Designing a helical minibinder against a bacterial NTPase

The chemical problem at this site is to cover exposed hydrophobic side chains on a helix while also satisfying the charged and polar groups around them. The target is an NTPase from a Saprospiraceae bacterium, possibly a single domain of it, and the binder has 89 residues.

Target sequence: MAIYVLTGEIGSGKTTALFNEIKGQINIGGFLSPVKNQIRQFYFIRNGLYMPMEQLGEHYNTDLVVGKYIFDSKAFNLAKVQFALDWDSSLDLLVLDEFGPLEFKNQGLLPELNPYLKAAQENTKQNMLIVVRNTLMESFAKLYAVNQIIYKEDVSDFFRKVLG

Starting binder: NDDDDDDDDEIFEEIFEEVKEEMDEALEENGFELDDQVKRVLKILRKLLKELMDYNADSDDKEEAYKEMREKMKGEVRQYMQRKVERQQ

Predicted complex (target, then binder):
């Protein structure tokens, strides 16, 4: 029971590798962050729904800004609550794609998901796979105990191990 | 339109009553009681519904959004119960 980290550079194909492994699996939860129609999305693994992560033209009320990107706080609120439900659903694996600059600023998915990350690192029955960029790995490891770091090439074997 | 805000509150409570009914039926069907874990899940489901309503507040087609929210919420109850039964066996 541990936190596992999938790392690599931006655009290295990590999300695609995850998509290939989650298809047809009923005991995986959490979300991926694919780009669809040039807009980053939450893809909720349990229900297959896409939800734009970035603010679209007529969107309102977001405080989540990173450089030129304006993120939709309502979408992040949904993602956090869906993750809480997934946590209480006794799934084999929860995927969190991605823990990034917002989260290091205690925004986006934090602080609300921090208790789940703390619980997972403390050898609970819940495994988590968290996507963290190469450049942020040192910072992430200061916050949470990491059981294993994997790369895109390891994803298939990892899923076989955790779900097998 | 300002009229929609008042209707949203009524629709929220209506949908959540449907969620509670779905859970109660599923618990009875499977011989489970409304324990602290189930109560915690219901609190999360109420929060999920609130976030879904907020996310869809500006939807061009609120009737379709509400239909989808009902289906999603009932689906979450069924998935939870399926997992609960599986874990007991």
């Amino acid at each position: 029971m541990a936190i596992y980290v999938l790392t690599g550079e931006i655009g290295s194909g990590k999300t695609t590798a995850l998509f290939n492994e989650i298809k047809g699996q009923i005991n995986i939860g959490g979300f991926l962050s694919p780009v669809k129609n040039q807009i980053r999305q939450f893809y909720f693994i349990r229900n297959g729904l896409y939800m734009p992560m970035e603010q679209l033209g007529e969107h309102y009320n977001t405080d989540l800004v990173v450089g030129k990107y304006i993120f939709d706080s309502k979408a992040f609120n949904l993602a956090k609550v869906q993750f809480a439900l997934d946590w209480d659903s006794s799934l084999d694996l929860l995927v969190l794609d991605e823990f990034g600059p917002l989260e290091f600023k205690n925004q986006g998915l934090l602080p609300e998901l921090n208790p789940y990350l703390k619980a997972a690192q403390e050898n609970t029955k819940q495994n988590m796979l968290i996507v963290v960029r190469n450049t942020l790995m040192e910072s992430f490891a200061k916050l949470y105990a990491v059981n294993q770091i994997i790369y895109k090439e390891d994803v298939s074997d990892f899923f076989r191990k955790v779900l097998g | 339109n300002d009229d929609d805000d008042d209707d949203d509150d009524e629709i929220f409570e209506e949908i959540f009553e449907e969620v509670k009914e779905e859970m109660d039926e599923a618990l009875e069907e499977n011989g489970f009681e409304l324990d602290d874990q189930v109560k915690r899940v219901l609190k999360i489901l109420r929060k999920l519904l609130k976030e879904l309503m907020d996310y869809n507040a500006d939807s061009d087609d609120k009737e379709e959004a509400y239909k989808e929210m009902r289906e999603k919420m009932k689906g979450e109850v069924r998935q939870y119960m399926q997992r609960k039964v599986e874990r007991q066996q």

The target helix presents L78, V81 and L85, with D86 and D88 toward its end and loops carrying N27, R46, N47 and S90 nearby. The binder meets this surface with its second and third helices. All structures here, and all verdicts on binding, come from computation rather than measurement.

1. The first mutant changes R to Q at position 40 and E to R at position 51. The binder's R40 forms a salt bridge with target D88, and its E51 lies against target N77, L78 and V81. The mutant ranks far lower than the start, and the model cannot place it reliably. Losing the salt bridge and reversing a charge are both plausible causes.

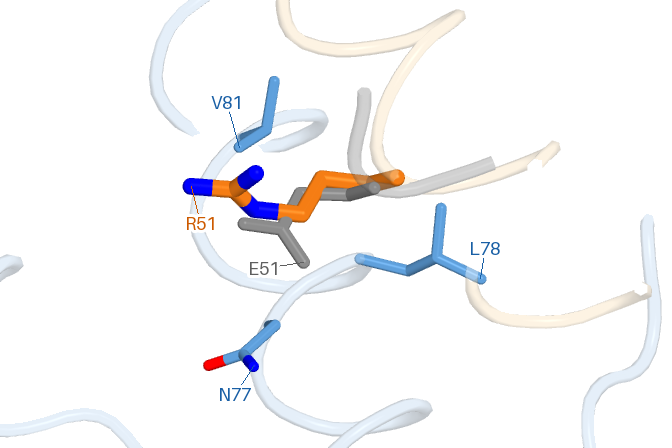
E to R at position 51 beside target N77, L78 and V81, with the old side chain gray, the new one orange and target residues blue. In every panel, a dashed line is a polar contact in that particular model; the text counts only contacts that most of the models share.

2. Here L becomes K at position 52 and Q becomes N at position 79. The leucine touches target L78, and the glutamine hydrogen-bonds to target R46. The ranking is about the same, so the start remains the running best. Lysine still contacts L78, presumably through its methylenes, while the shorter asparagine hardly reaches R46. The binder's K72 and E76 also lose hydrogen bonds to target Q82, at no evident net cost.

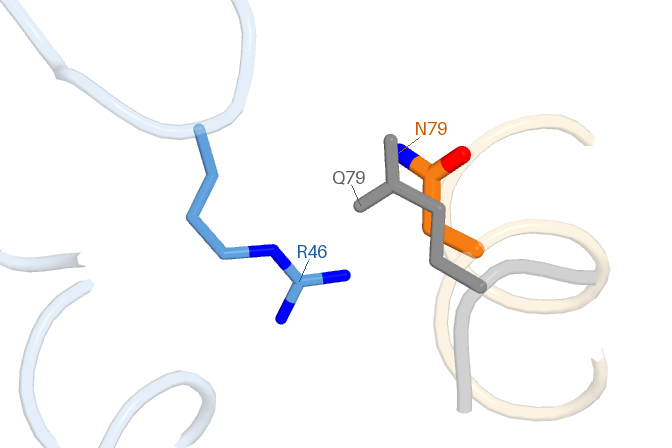
Q to N at position 79, with target R46.

3. Tryptophan goes in twice: L to W at position 48, which rests on target V81, and Y to W at position 55, which covers target M51, K74 and A75. By the model, this mutant is much less likely to bind, and it is dropped. No dependable pose emerges. One or both indoles may be too bulky for the space between the proteins.

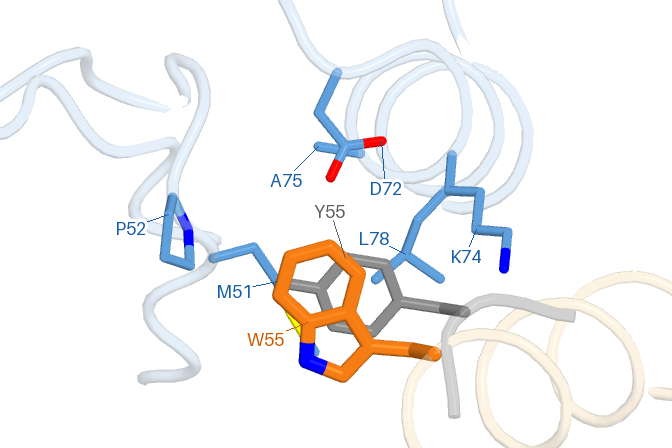
Y to W at position 55, with target M51, P52, D72, K74, A75 and L78.

4. R to F at position 87 replaces an arginine that touches target S90 and hydrogen-bonds to its backbone. Predicted affinity is essentially unchanged, and the mutation is not kept. The ring lies against S90 without the hydrogen bond, suggesting that this bond is dispensable.

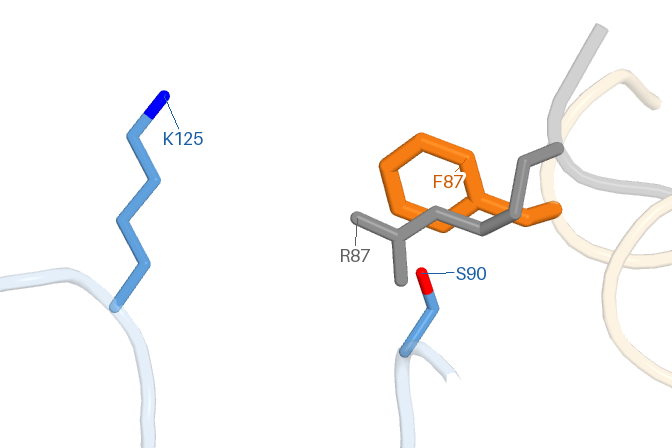
R to F at position 87, with target S90 and K125.

5. E to Y at position 76 alters a residue that hydrogen-bonds to target Q82 and contacts target L85. This mutant ranks level with the start, which stays in place. Tyrosine keeps both interactions and adds a hydrogen bond to target N47. However, the binder's K72, Q79 and R87 lose hydrogen bonds, so gains and losses may cancel.

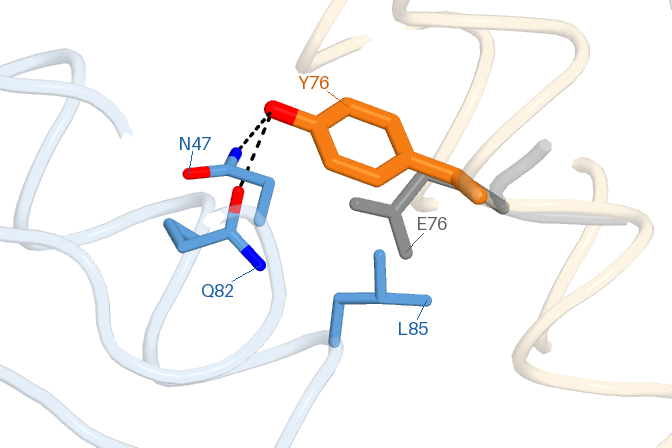
E to Y at position 76, with target N47, Q82 and L85.

6. V to M at position 41 lengthens a side chain that only grazes target L85 and D88. The mutant is predicted to bind more weakly and is discarded. Methionine does reach both residues, and the binder's E76 gains a salt bridge with target R46 as its Q79 loses packing there. The contacts do not clearly explain the decline.

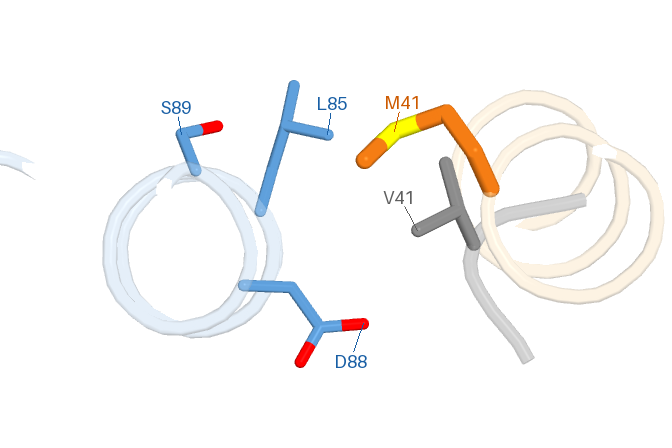
V to M at position 41, with target L85, D88 and S89.

7. E to Q at position 51 is paired with K to T at position 72. The glutamate lies along target N77, L78 and V81, and the lysine hydrogen-bonds to target Q82. The pair is predicted to destabilize the complex, so the start stands. Glutamine preserves the packing, but the short threonine loses the hydrogen bond and merely brushes target N47 and L49. Either that loss or the removal of charge could be responsible.

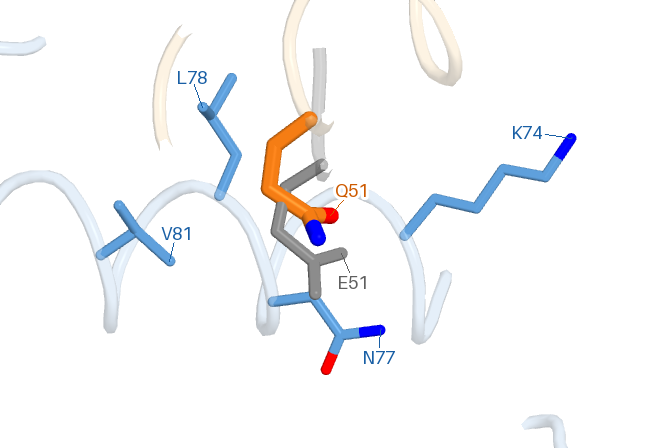
E to Q at position 51, with target K74, N77, L78 and V81.

8. Y to F at position 80 removes the hydroxyl from a ring in marginal contact with target D88. The mutant ranks higher and becomes the running best. Phenylalanine settles against target S89, and the binder's Q37 gains hydrogen bonds to target S90 and the D88 backbone. Probably the hydroxyl, which had no steady partner on the target, was hindering a closer fit.

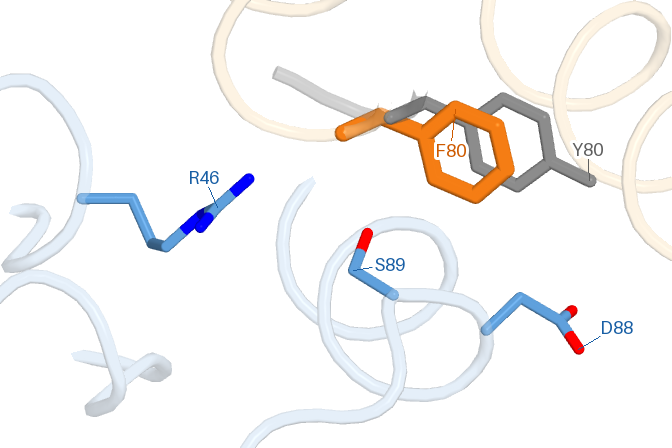
Y to F at position 80, with target R46, D88 and S89.

9. The next mutations are E to N at position 76 and R to Q at position 87. In the running best, the glutamate hydrogen-bonds to target N47 and Q82 and touches L85, although it sits near the like-charged D86. The arginine binds target S90 and forms a salt bridge with D92. Predicted affinity is far lower, and neither mutation is kept. Asparagine retains only the L85 contact, while glutamine holds S90 but not D92. Since phenylalanine was tolerated at 87, I suspect the shortening at 76, though this mutant cannot separate the two.

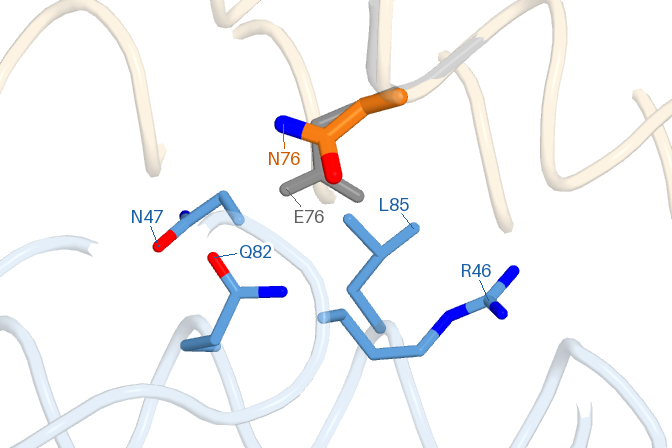
E to N at position 76, with target R46, N47, Q82 and L85.

10. L to D at position 48 accompanies E to K at position 76. The leucine contacts target V81, and the glutamate sits among target N47, Q82, L85 and D86. This mutant falls far below the running best and has no trustworthy pose. Pressing a carboxylate against valine should carry a heavy desolvation cost, which could mask whatever the lysine does.

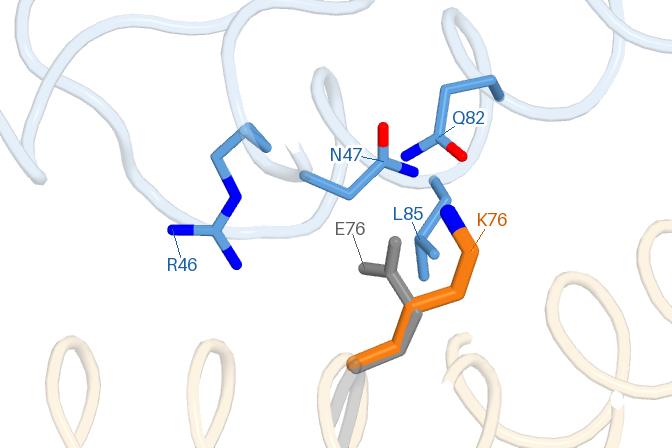
E to K at position 76, overlaid on the running best's pose, with target R46, N47, Q82 and L85.

11. Q to R at position 37 comes with Y to W at position 55. The glutamine hydrogen-bonds to target S90 and the D88 backbone, and the tyrosine touches target M51, K74, A75 and L78. The model predicts weaker binding, so the running best holds. Arginine keeps only the S90 bond, and tryptophan trades L78 for P52. The binder's V41 and F80 also lose contact with target D88 and S89, respectively, so that end of the interface seems to loosen.

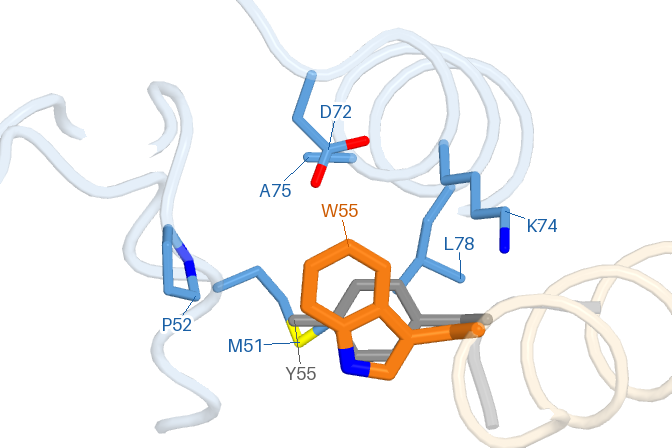
Y to W at position 55, with target M51, P52, D72, K74, A75 and L78.

12. This mutant changes E to R at position 76 and E to Q at position 86. The first glutamate hydrogen-bonds to target N47 and Q82, close to the acidic D86, while the second skims target I26 and N27. It is predicted to bind more tightly, and both mutations are carried forward. Arginine forms a salt bridge with target D86, keeps the Q82 bond and lies against R46 and L85, while the new glutamine stays peripheral. The binder's L48 also reaches target Q82, and its K72 bonds to the N47 backbone. Turning repulsion into attraction is the likeliest explanation, although arginine is not tested alone.

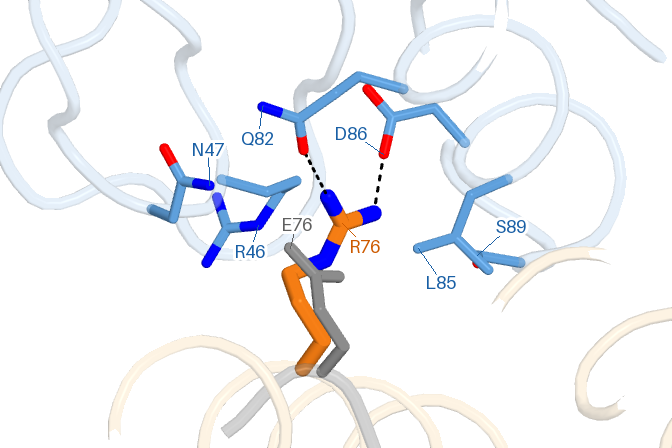
E to R at position 76, with target R46, N47, Q82, L85, D86 and S89.

13. V to A at position 85 is combined with R to L at position 87. The valine has no lasting target contact, whereas the arginine engages target S90 and D92. The pair is predicted to stabilize the complex and gives a new running best. Alanine makes no lasting contact either, and leucine scarcely meets S90, so the contacts do not explain the gain. Alanine's greater helix propensity might contribute.

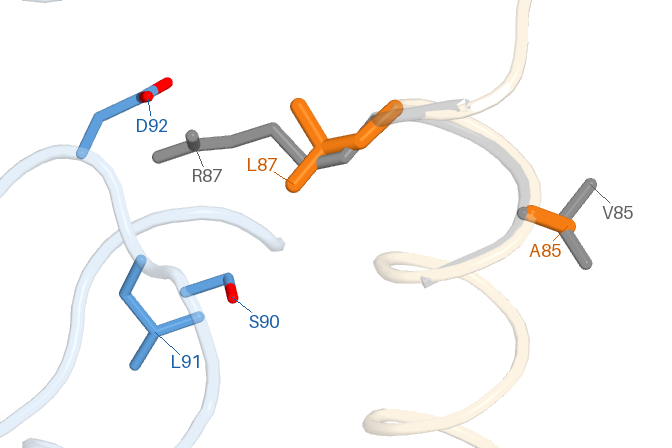
R to L at position 87 and V to A at position 85, with target S90, L91 and D92.

14. K to E at position 72 reverses the charge of a residue that hydrogen-bonds to the backbone of target N47. Predicted affinity is lower, and lysine stays. Glutamate only brushes target L49, and the binder's R76 loses both its R46 contact and its salt bridge with D86. Like the earlier threonine, it probably fails to replace a long hydrogen-bond donor.

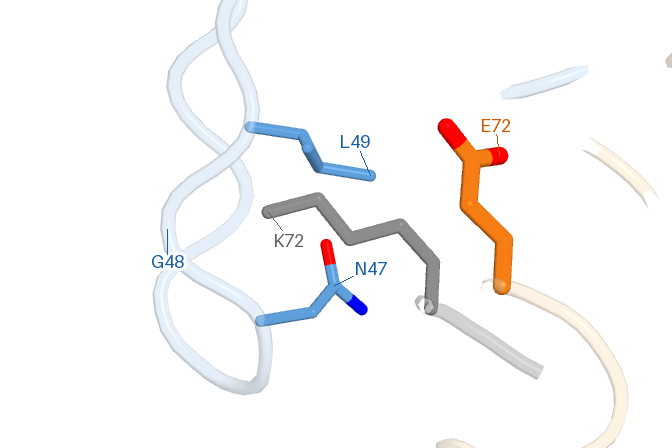
K to E at position 72, with target N47, G48 and L49.

15. D to E at position 9, which has no steady target contact, is made alongside E to A at position 51, which now touches target L78. By the model, the mutant is less likely to bind, and it is set aside. Position 9 still has no partner, and alanine still contacts L78. The binder's R76 loses its packing against target R46 while staying near that like charge, a possible but indirect cause.

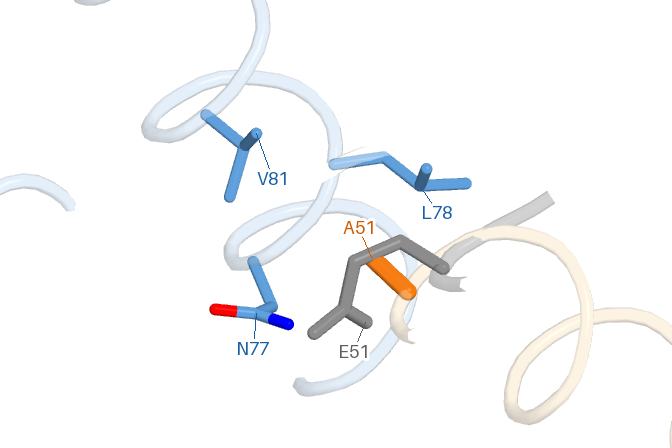
E to A at position 51, with target N77, L78 and V81.

16. Q to E at position 82 is joined by R to H at position 83. The glutamine rests against target I26, and the arginine hydrogen-bonds to target N27 and the S90 backbone and pairs with D92. The mutant ranks far lower and is not retained. Histidine keeps the backbone bond and touches N27 and L91, but loses the salt bridge and the N27 hydrogen bond. Glutamate largely withdraws from I26. Both mutations make the binder more negative near an acidic loop residue, which probably hurts.

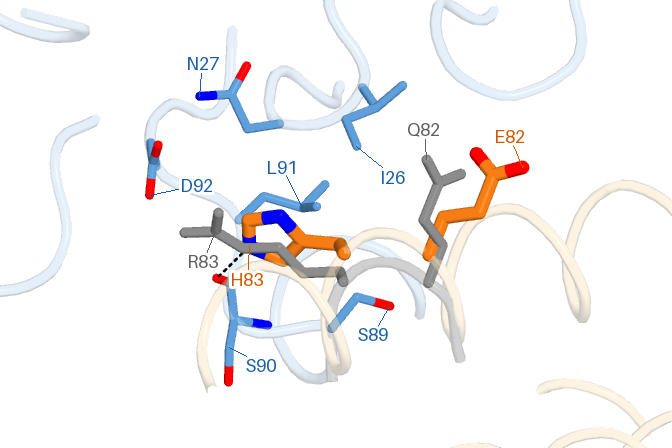
R to H at position 83 and Q to E at position 82, with target I26, N27, S89, S90, L91 and D92.

17. E to T at position 51 replaces the glutamate beside target L78. Binding is predicted to be weaker, so glutamate remains. Threonine touches target N77 as well as L78, and the binder's K47 gains contact with target V81, so lost packing is not the explanation. Every replacement here removes the negative charge, which may matter near target K74, although no salt bridge is seen.

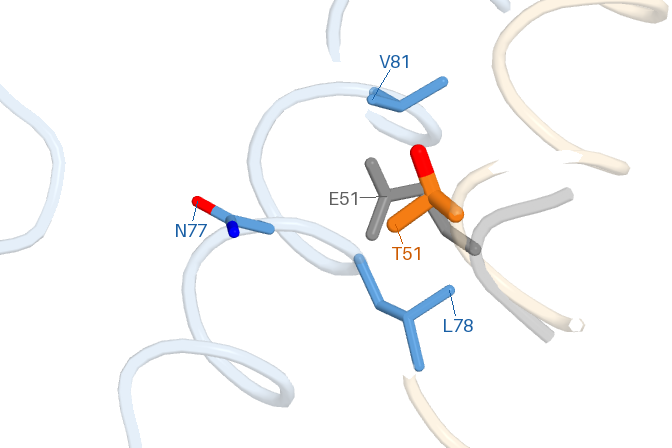
E to T at position 51, with target N77, L78 and V81.

The best design overall is mutant 13, which ranks far higher than the start and has a confidently predicted interface. It carries Y to F at position 80, E to R at 76, E to Q at 86, V to A at 85 and R to L at 87.

Final binder: NDDDDDDDDEIFEEIFEEVKEEMDEALEENGFELDDQVKRVLKILRKLLKELMDYNADSDDKEEAYKEMREKMKGRVRQFMQRKAQLQQ

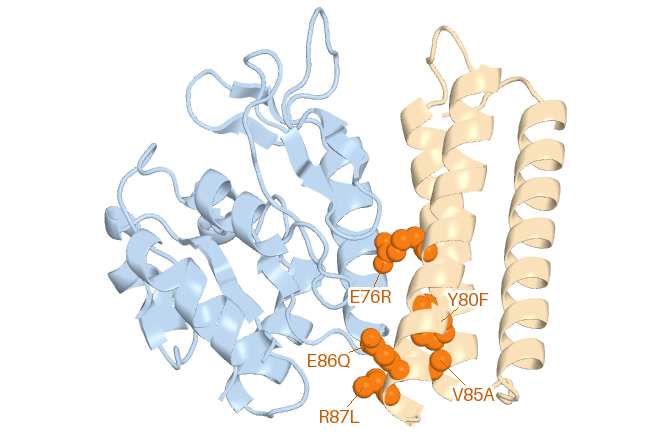
The final complex, with the target pale blue, the binder pale orange and side chains that differ from the start as orange spheres.

The predictions favor a mostly aliphatic face over the target's L78, V81 and L85, supplied by the binder's V41, I44, L45, L48 and L52, with its Y55 covering target M51, K74 and A75. Around that face they favor long basic side chains: the binder's R40, R76 and R83 pair with target D88, D86 and D92, respectively, and its K72 reaches the N47 backbone. They also favor phenylalanine at binder position 80 against target S89, glutamine at 37 for the adjoining loop, and glutamate at 51. Position 87 can be hydrophobic.

The predictions argue against methionine at binder position 41, glutamate at 72 and threonine at 51, each tested alone. On the weaker evidence of paired mutations, they also discourage bulk or charge at 48, tryptophan at 55, a short side chain at 76, and giving up the arginines at 40 and 83.